Designing a nanobody against ThiS

The target is the sulfur carrier protein ThiS from Veillonella.

Target sequence: MEIIVNGESKLVVSNQLSVILDALGYTGKRFVVELNGVIISKETYTTTVLTAADRLEIVSFVGGG

Starting nanobody, numbered sequentially: DVQLVESGGGLVQPGGSLRLSCAASESLFSRYPMAWYRQGPGEQRELVAVIFAANYPVYADSVKGRFTISRDNAKNMVYLLMSNLRPEDTAVYYCNRHPNLPWGQGTQVTVSS

Predicted starting complex, target first:
């Protein structure tokens, strides 16, 4: 399915947020996720399901290393 | 597309405060996270703080407790209040919606004794 990530279309093979984040390379680093204008807490990544054309805004902090 | 103008930088002593401003030319950014980045001499540009459309701020560990990001969507403004400044905060500060988009000129902050 196709979703919008940080303003760009991406093809994803899963509808589960945790799987999508991992596939996009958002692992082990500090980041924050907003889905369709709503902040998603880390505890709910495995239970959050996306549909086509959903909008993700993901901001990652690179510092702290 | 959206034009971003950073201002408010300057020379300040350690322990001082500055307030940076980011003016957008249109009302587009009320839908998007807005962020402040900085780039020190010989360093890569790093994310300092972000404020999401839900008015939810997040900070880099290096500035947490010292910097405050805020936004005024009616005026298309984003602010960074910097307190207790240190020499290592010396950098050019930029605002942006996303790092893949064009950058403005930035505003220089110099913290020097």
């Amino acid at each position: 399915m196709e979703i919008i990530v940080n303003g760009e279309s991406k093809l994803v093979v899963s509808n589960q947020l945790s799987v999508i984040l991992d596939a996009l390379g958002y692992t082990g680093k500090r980041f924050v996720v907003e889905l369709n204008g709503v902040i998603i807490s880390k505890e709910t990544y495995t239970t959050t399901v996306l549909t086509a054309a959903d909008r993700l805004e993901i901001v990652s902090f690179v510092g702290g290393g | 597309d959206v034009q971003l103008v950073e201002s408010g930088g300057g020379l300040v002593q350690p322990g001082g405060s500055l307030r940076l401003s980011c003016a957008a030319s249109e009302s587009l950014f009320s839908r998007y996270p807005m962020a402040w980045y900085r780039q020190g001499p010989g360093e890569q540009r790093e994310l300092v703080a972000v404020i999401f459309a839900a008015n939810y701020p997040v900070y880099a560990d290096s500035v947490k407790g010292r910097f405050t990001i805020s936004r005024d969507n009616a005026k298309n403004m984003v602010y960074l209040l910097m307190s207790n400044l240190r020499p290592e905060d010396t950098a050019v500060y930029y605002c942006n919606r996303h790092p893949n988009l064009p950058w403005g000129q930035g505003t220089q902050v110099t913290v020097s004794s």

All structures and binding effects here are computed estimates that experiments would have to confirm.

Binder Y56, in CDR2, rests against target I39. Claim: the Y56S mutant and the starting design bind about equally. True or false?

Prediction: false; it binds worse, with no reliable pose. Serine is probably too small to cover the hydrophobic isoleucine.

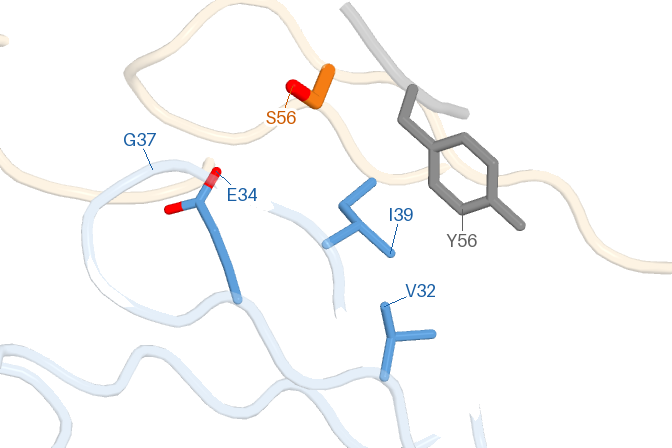
Y56S near target V32, E34 and I39, with the old side chain gray, the new one orange and target residues blue. Only one of the repeated predictions is pictured each time, with dashes for its possible hydrogen bonds; only those that persist from model to model count as bonds in the text.

Binder N100, in CDR3, has no lasting contact. True or false: N100R would boost affinity.

Prediction: false; affinity stays level. Arginine forms a salt bridge with target E8, but binder H98 loses target N6, perhaps cancelling the gain. The parent sequence stays.

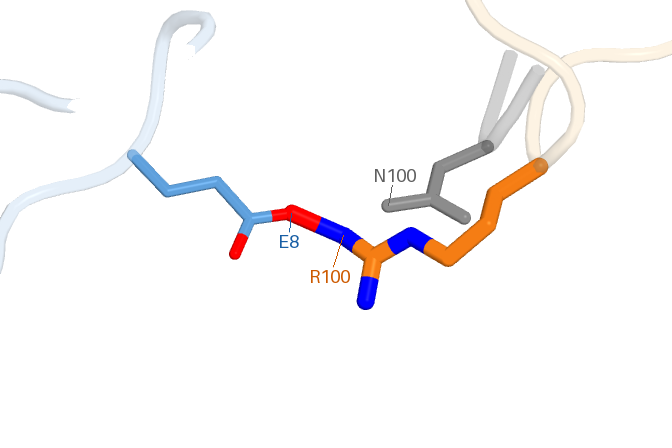
N100R beside target E8.

In CDR2, binder Y56 touches target I39, and Y59 hydrogen-bonds to target R30 through a backbone contact. Is Y56H with Y59I likely to harm binding?

Prediction: yes, likely harmful. No dependable pose emerges. Histidine may cover I39 poorly, though either change could be responsible.

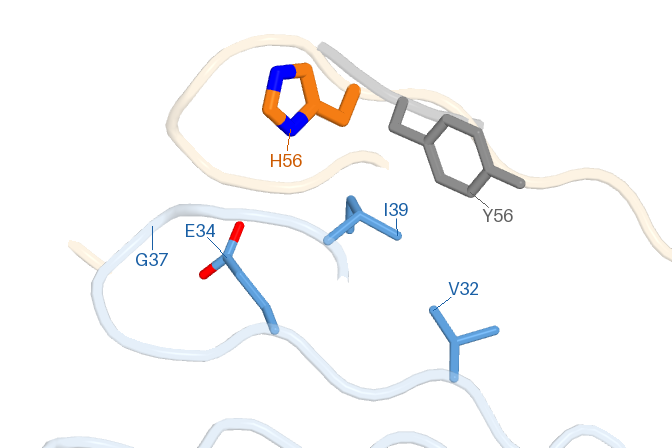
Y56H near target V32, E34 and I39.

Binder R31, in CDR1, sits near the similarly charged target R55, while Y56 meets target I39. Should we prioritize R31G with Y56R?

Prediction: no; binding falls, and the pose is uncertain. Any relief from repulsion may be outweighed by putting a charge against a hydrophobic surface.

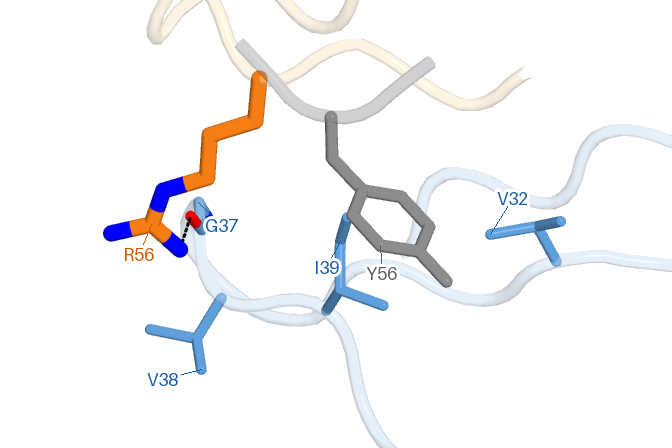
Y56R near target V32, V38 and I39.

Binder P33, in CDR1, lies against target E57. Claim: P33K leaves binding about the same. True or false?

Prediction: false; the mutant binds better and becomes the parent sequence. Lysine makes a salt bridge and a backbone hydrogen bond with target E57, hydrogen-bonds to N6 and touches V59. It likely helps by supplying the positive charge and backbone NH that proline lacks.

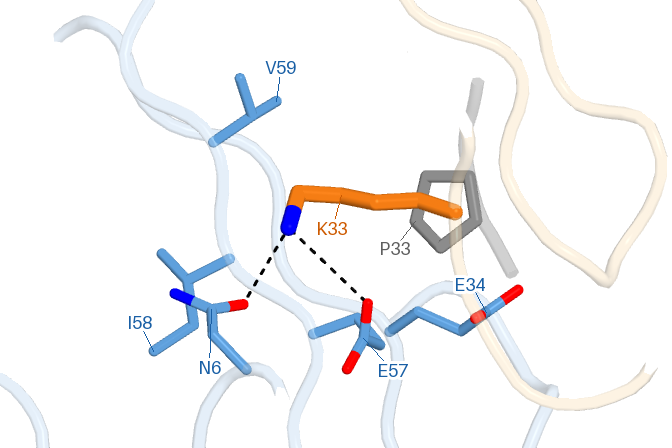
P33K among target N6, E57 and V59.

In CDR2, binder F52 covers target V32, E34, I39, E57 and V59, and Y56 now touches target V32 and I39. True or false: F52Y with Y56D would raise affinity.

Prediction: false; affinity drops sharply, and no convincing pose remains. Both changes add polarity over a largely hydrophobic patch, a plausible cost that we cannot divide between them.

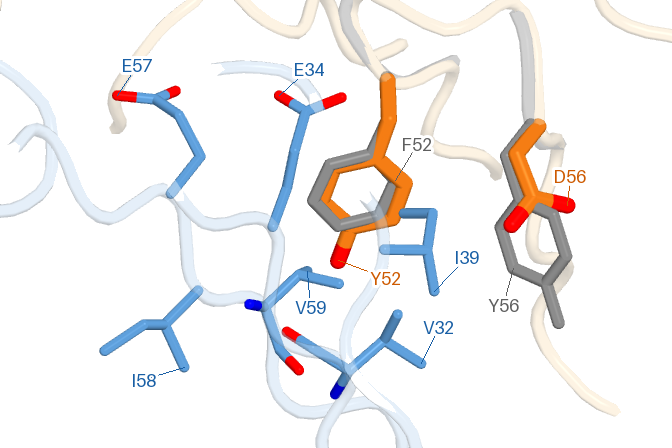
F52Y and Y56D laid onto the earlier pose, near target V32, I39 and V59.

Binder A54, in CDR2, touches target I39 and has a backbone hydrogen bond to target E34. Is A54S likely to be harmful?

Prediction: no, likely neutral. Serine adds a hydrogen bond to E34, but binder A53 loses its own and the I39 contact disappears, apparently an even trade. Alanine stays.

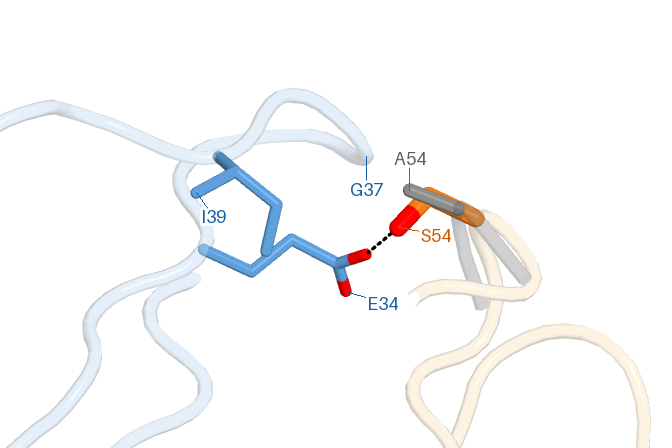
A54S near target E34 and I39.

In CDR1, binder R31 neighbors target R55, and Y32 grazes target G7 and E57. Is R31N with Y32R worth prioritizing?

Prediction: no; binding falls. N31 gains a backbone hydrogen bond to target R55, while R32 forms a salt bridge with E57 but also approaches R55's positive charge. These contacts do not clearly explain the loss.

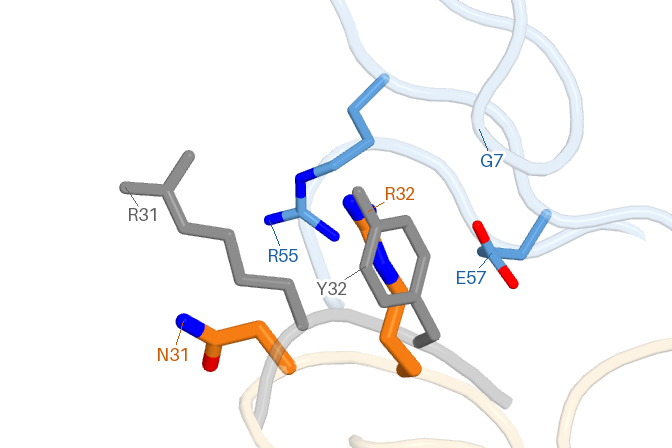
Y32R and R31N near target G7, R55 and E57.

Binder Y32 only skims target G7 and E57, and P99, in CDR3, has no stable partner. Claim: Y32R with P99K binds about as well as the parent sequence. True or false?

Prediction: false; it binds better, and both changes carry forward. R32 lies along target E57, forms a salt bridge with it and hydrogen-bonds to the backbone of N6. K99 brushes target G65. Since Y32R also appears in the previous mutant, its accompanying change seems to matter, and arginine alone cannot take the credit.

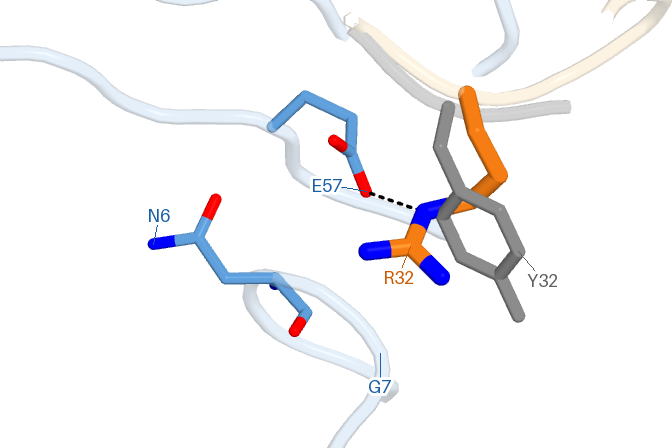
Y32R beside target N6, G7 and E57.

Binder F52 spans target V32, E34, I39, E57 and V59. True or false: F52L would strengthen binding.

Prediction: false; binding weakens greatly. Leucine retains only E34 and V59, and binder R32 loses its bond to target N6. Hydrophobicity alone seems insufficient; the ring's breadth probably matters.

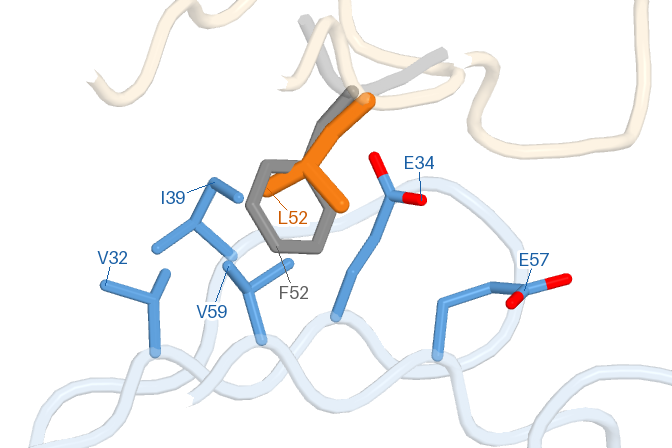
F52L among target V32, E34, I39, E57 and V59.

Binder K33 bonds with target N6 and E57, while Y59 scarcely reaches target F61. Would K33H with Y59R hurt binding?

Prediction: yes, probably. Histidine still hydrogen-bonds to E57 but gives up the salt bridge and the N6 bond, and R59 remains peripheral. Losing lysine's charge and reach is the likelier cause.

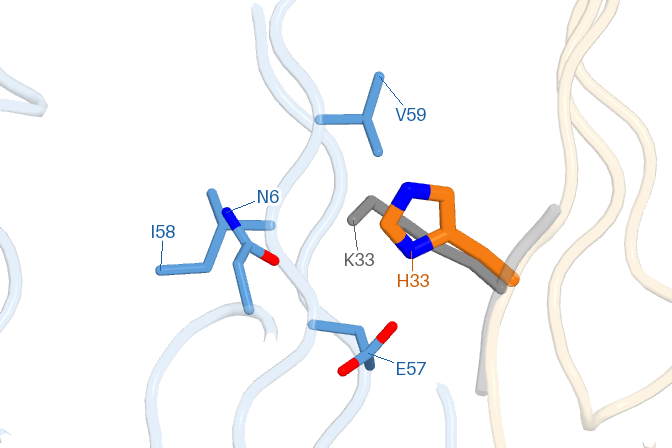
K33H near target N6, E57 and V59.

In CDR2, binder A54 has a backbone hydrogen bond to target E34, and V58 sits against target V32 and F61. Should we prioritize A54H with V58I?

Prediction: no; binding falls steeply. H54 bonds to target E34 and touches I39, and I58 keeps valine's partners. However, binder R32 loses its hydrogen bond to target N6, and K33 its backbone bond to E57. The added bulk may displace CDR1.

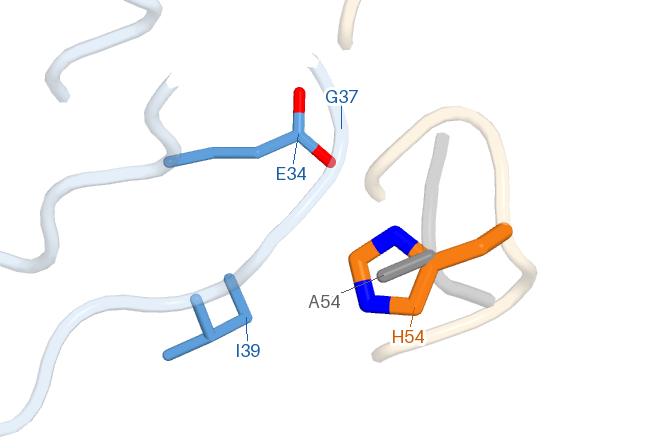
A54H near target E34, G37 and I39.

Neither binder L28, in CDR1, nor L101, in CDR3, holds a steady contact. Claim: L28N with L101G leaves binding about equal. True or false?

Prediction: false; this mutant binds better and becomes the parent sequence. N28 grazes target R55, G101 has no lasting contact, and binder K33 now also touches target I58. These small shifts hardly explain the gain, though the loops may settle differently.

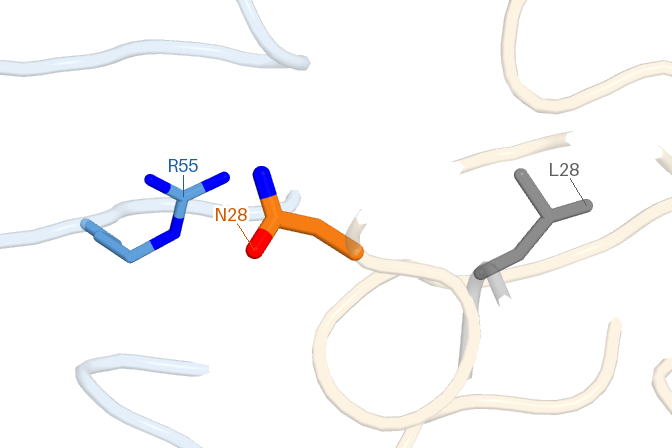
L28N near target R55, with the old binder laid onto the new pose.

In CDR2, binder V50 touches target V59, and F52 covers the patch around target V32, I39 and V59. True or false: V50A with F52L would improve affinity.

Prediction: false; affinity plunges. Both smaller residues still reach V59, but L52 misses target V32 and E57. F52L is similarly costly alone, so it could account for the loss.

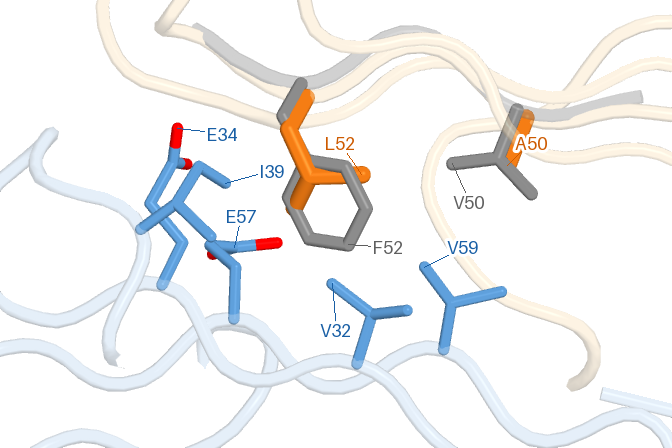
F52L and V50A near target V32, I39 and V59.

Binder Y56 contacts target V32 and I39, and H98, in CDR3, leans on target N6. Is Y56F with H98R likely to be harmful?

Prediction: yes, severely. F56 keeps only I39, and R98 trades N6 for a salt bridge with target E8. Binder L47 and K99 also lose their contacts with the target's glycine tail. CDR3 may be pulled out of place, but neither change is tested alone.

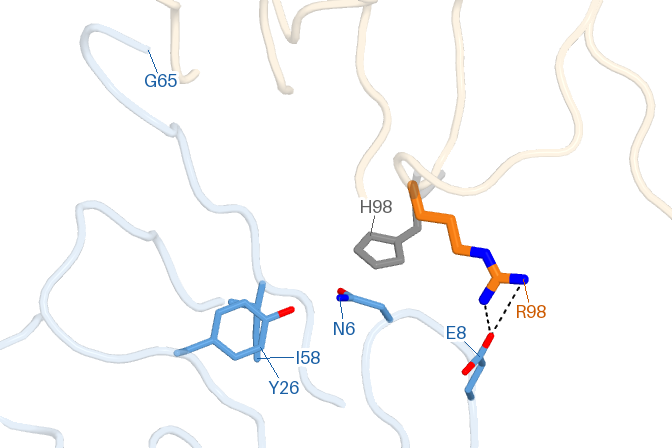
H98R near target N6, E8 and G65.

Binder A54 still has its backbone hydrogen bond to target E34. Does A54S deserve priority in the current parent sequence?

Prediction: not particularly; binding is unchanged. Serine again adds a bond to E34, while binder K99 loses one to the backbone of target G63, perhaps offsetting it. Alanine stays.

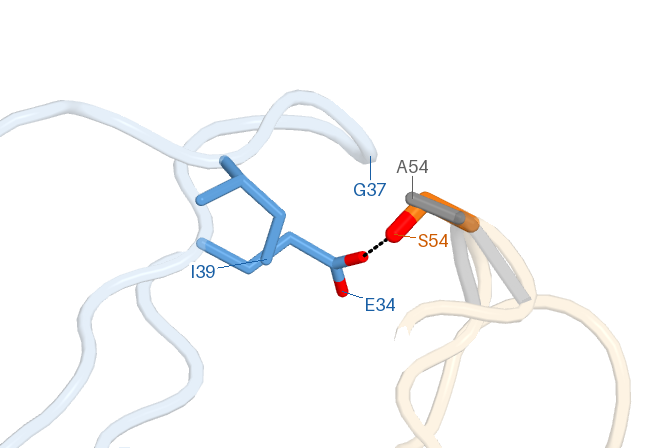
A54S near target E34, G37 and I39.

The best design carries L28N, Y32R, P33K, P99K and L101G, and is predicted to bind far better than the start, with a confidently modelled interface.

Final sequence: DVQLVESGGGLVQPGGSLRLSCAASESNFSRRKMAWYRQGPGEQRELVAVIFAANYPVYADSVKGRFTISRDNAKNMVYLLMSNLRPEDTAVYYCNRHKNGPWGQGTQVTVSS

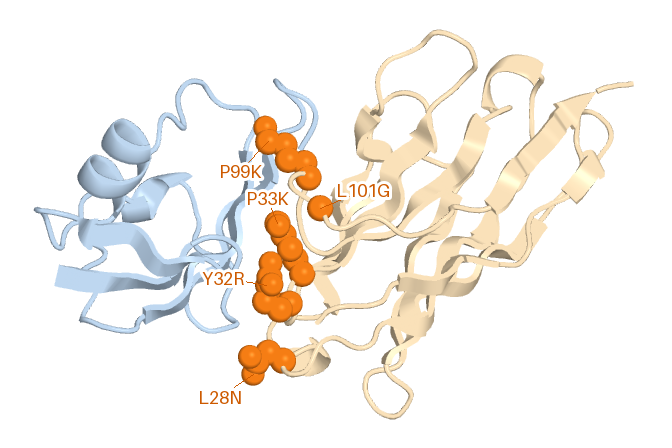
The final complex, with the target pale blue, the binder pale orange and changed side chains as orange spheres.

So what does ThiS want? The predictions favor aromatic cover for target V32, I39 and V59, supplied by binder F52 and Y56, with binder L47, V50, V58 and A60 extending the hydrophobic contact across target V59 and F61. They favor long, positive side chains facing target E57 and N6: lysine at binder 33 has the clearest support, and arginine at 32 is favored together with K99, which reaches the target's tail. Small residues at binder 53 and 54 accommodate backbone bonds to target E34, and binder D61 pairs with target R30.

The predictions discourage shrinking binder F52 or replacing Y56, and caution against extra bulk at binder 54 and 58 together. Reaching for target E8 at the expense of N6, or removing binder R31 to escape target R55, brings no predicted benefit in these mutants.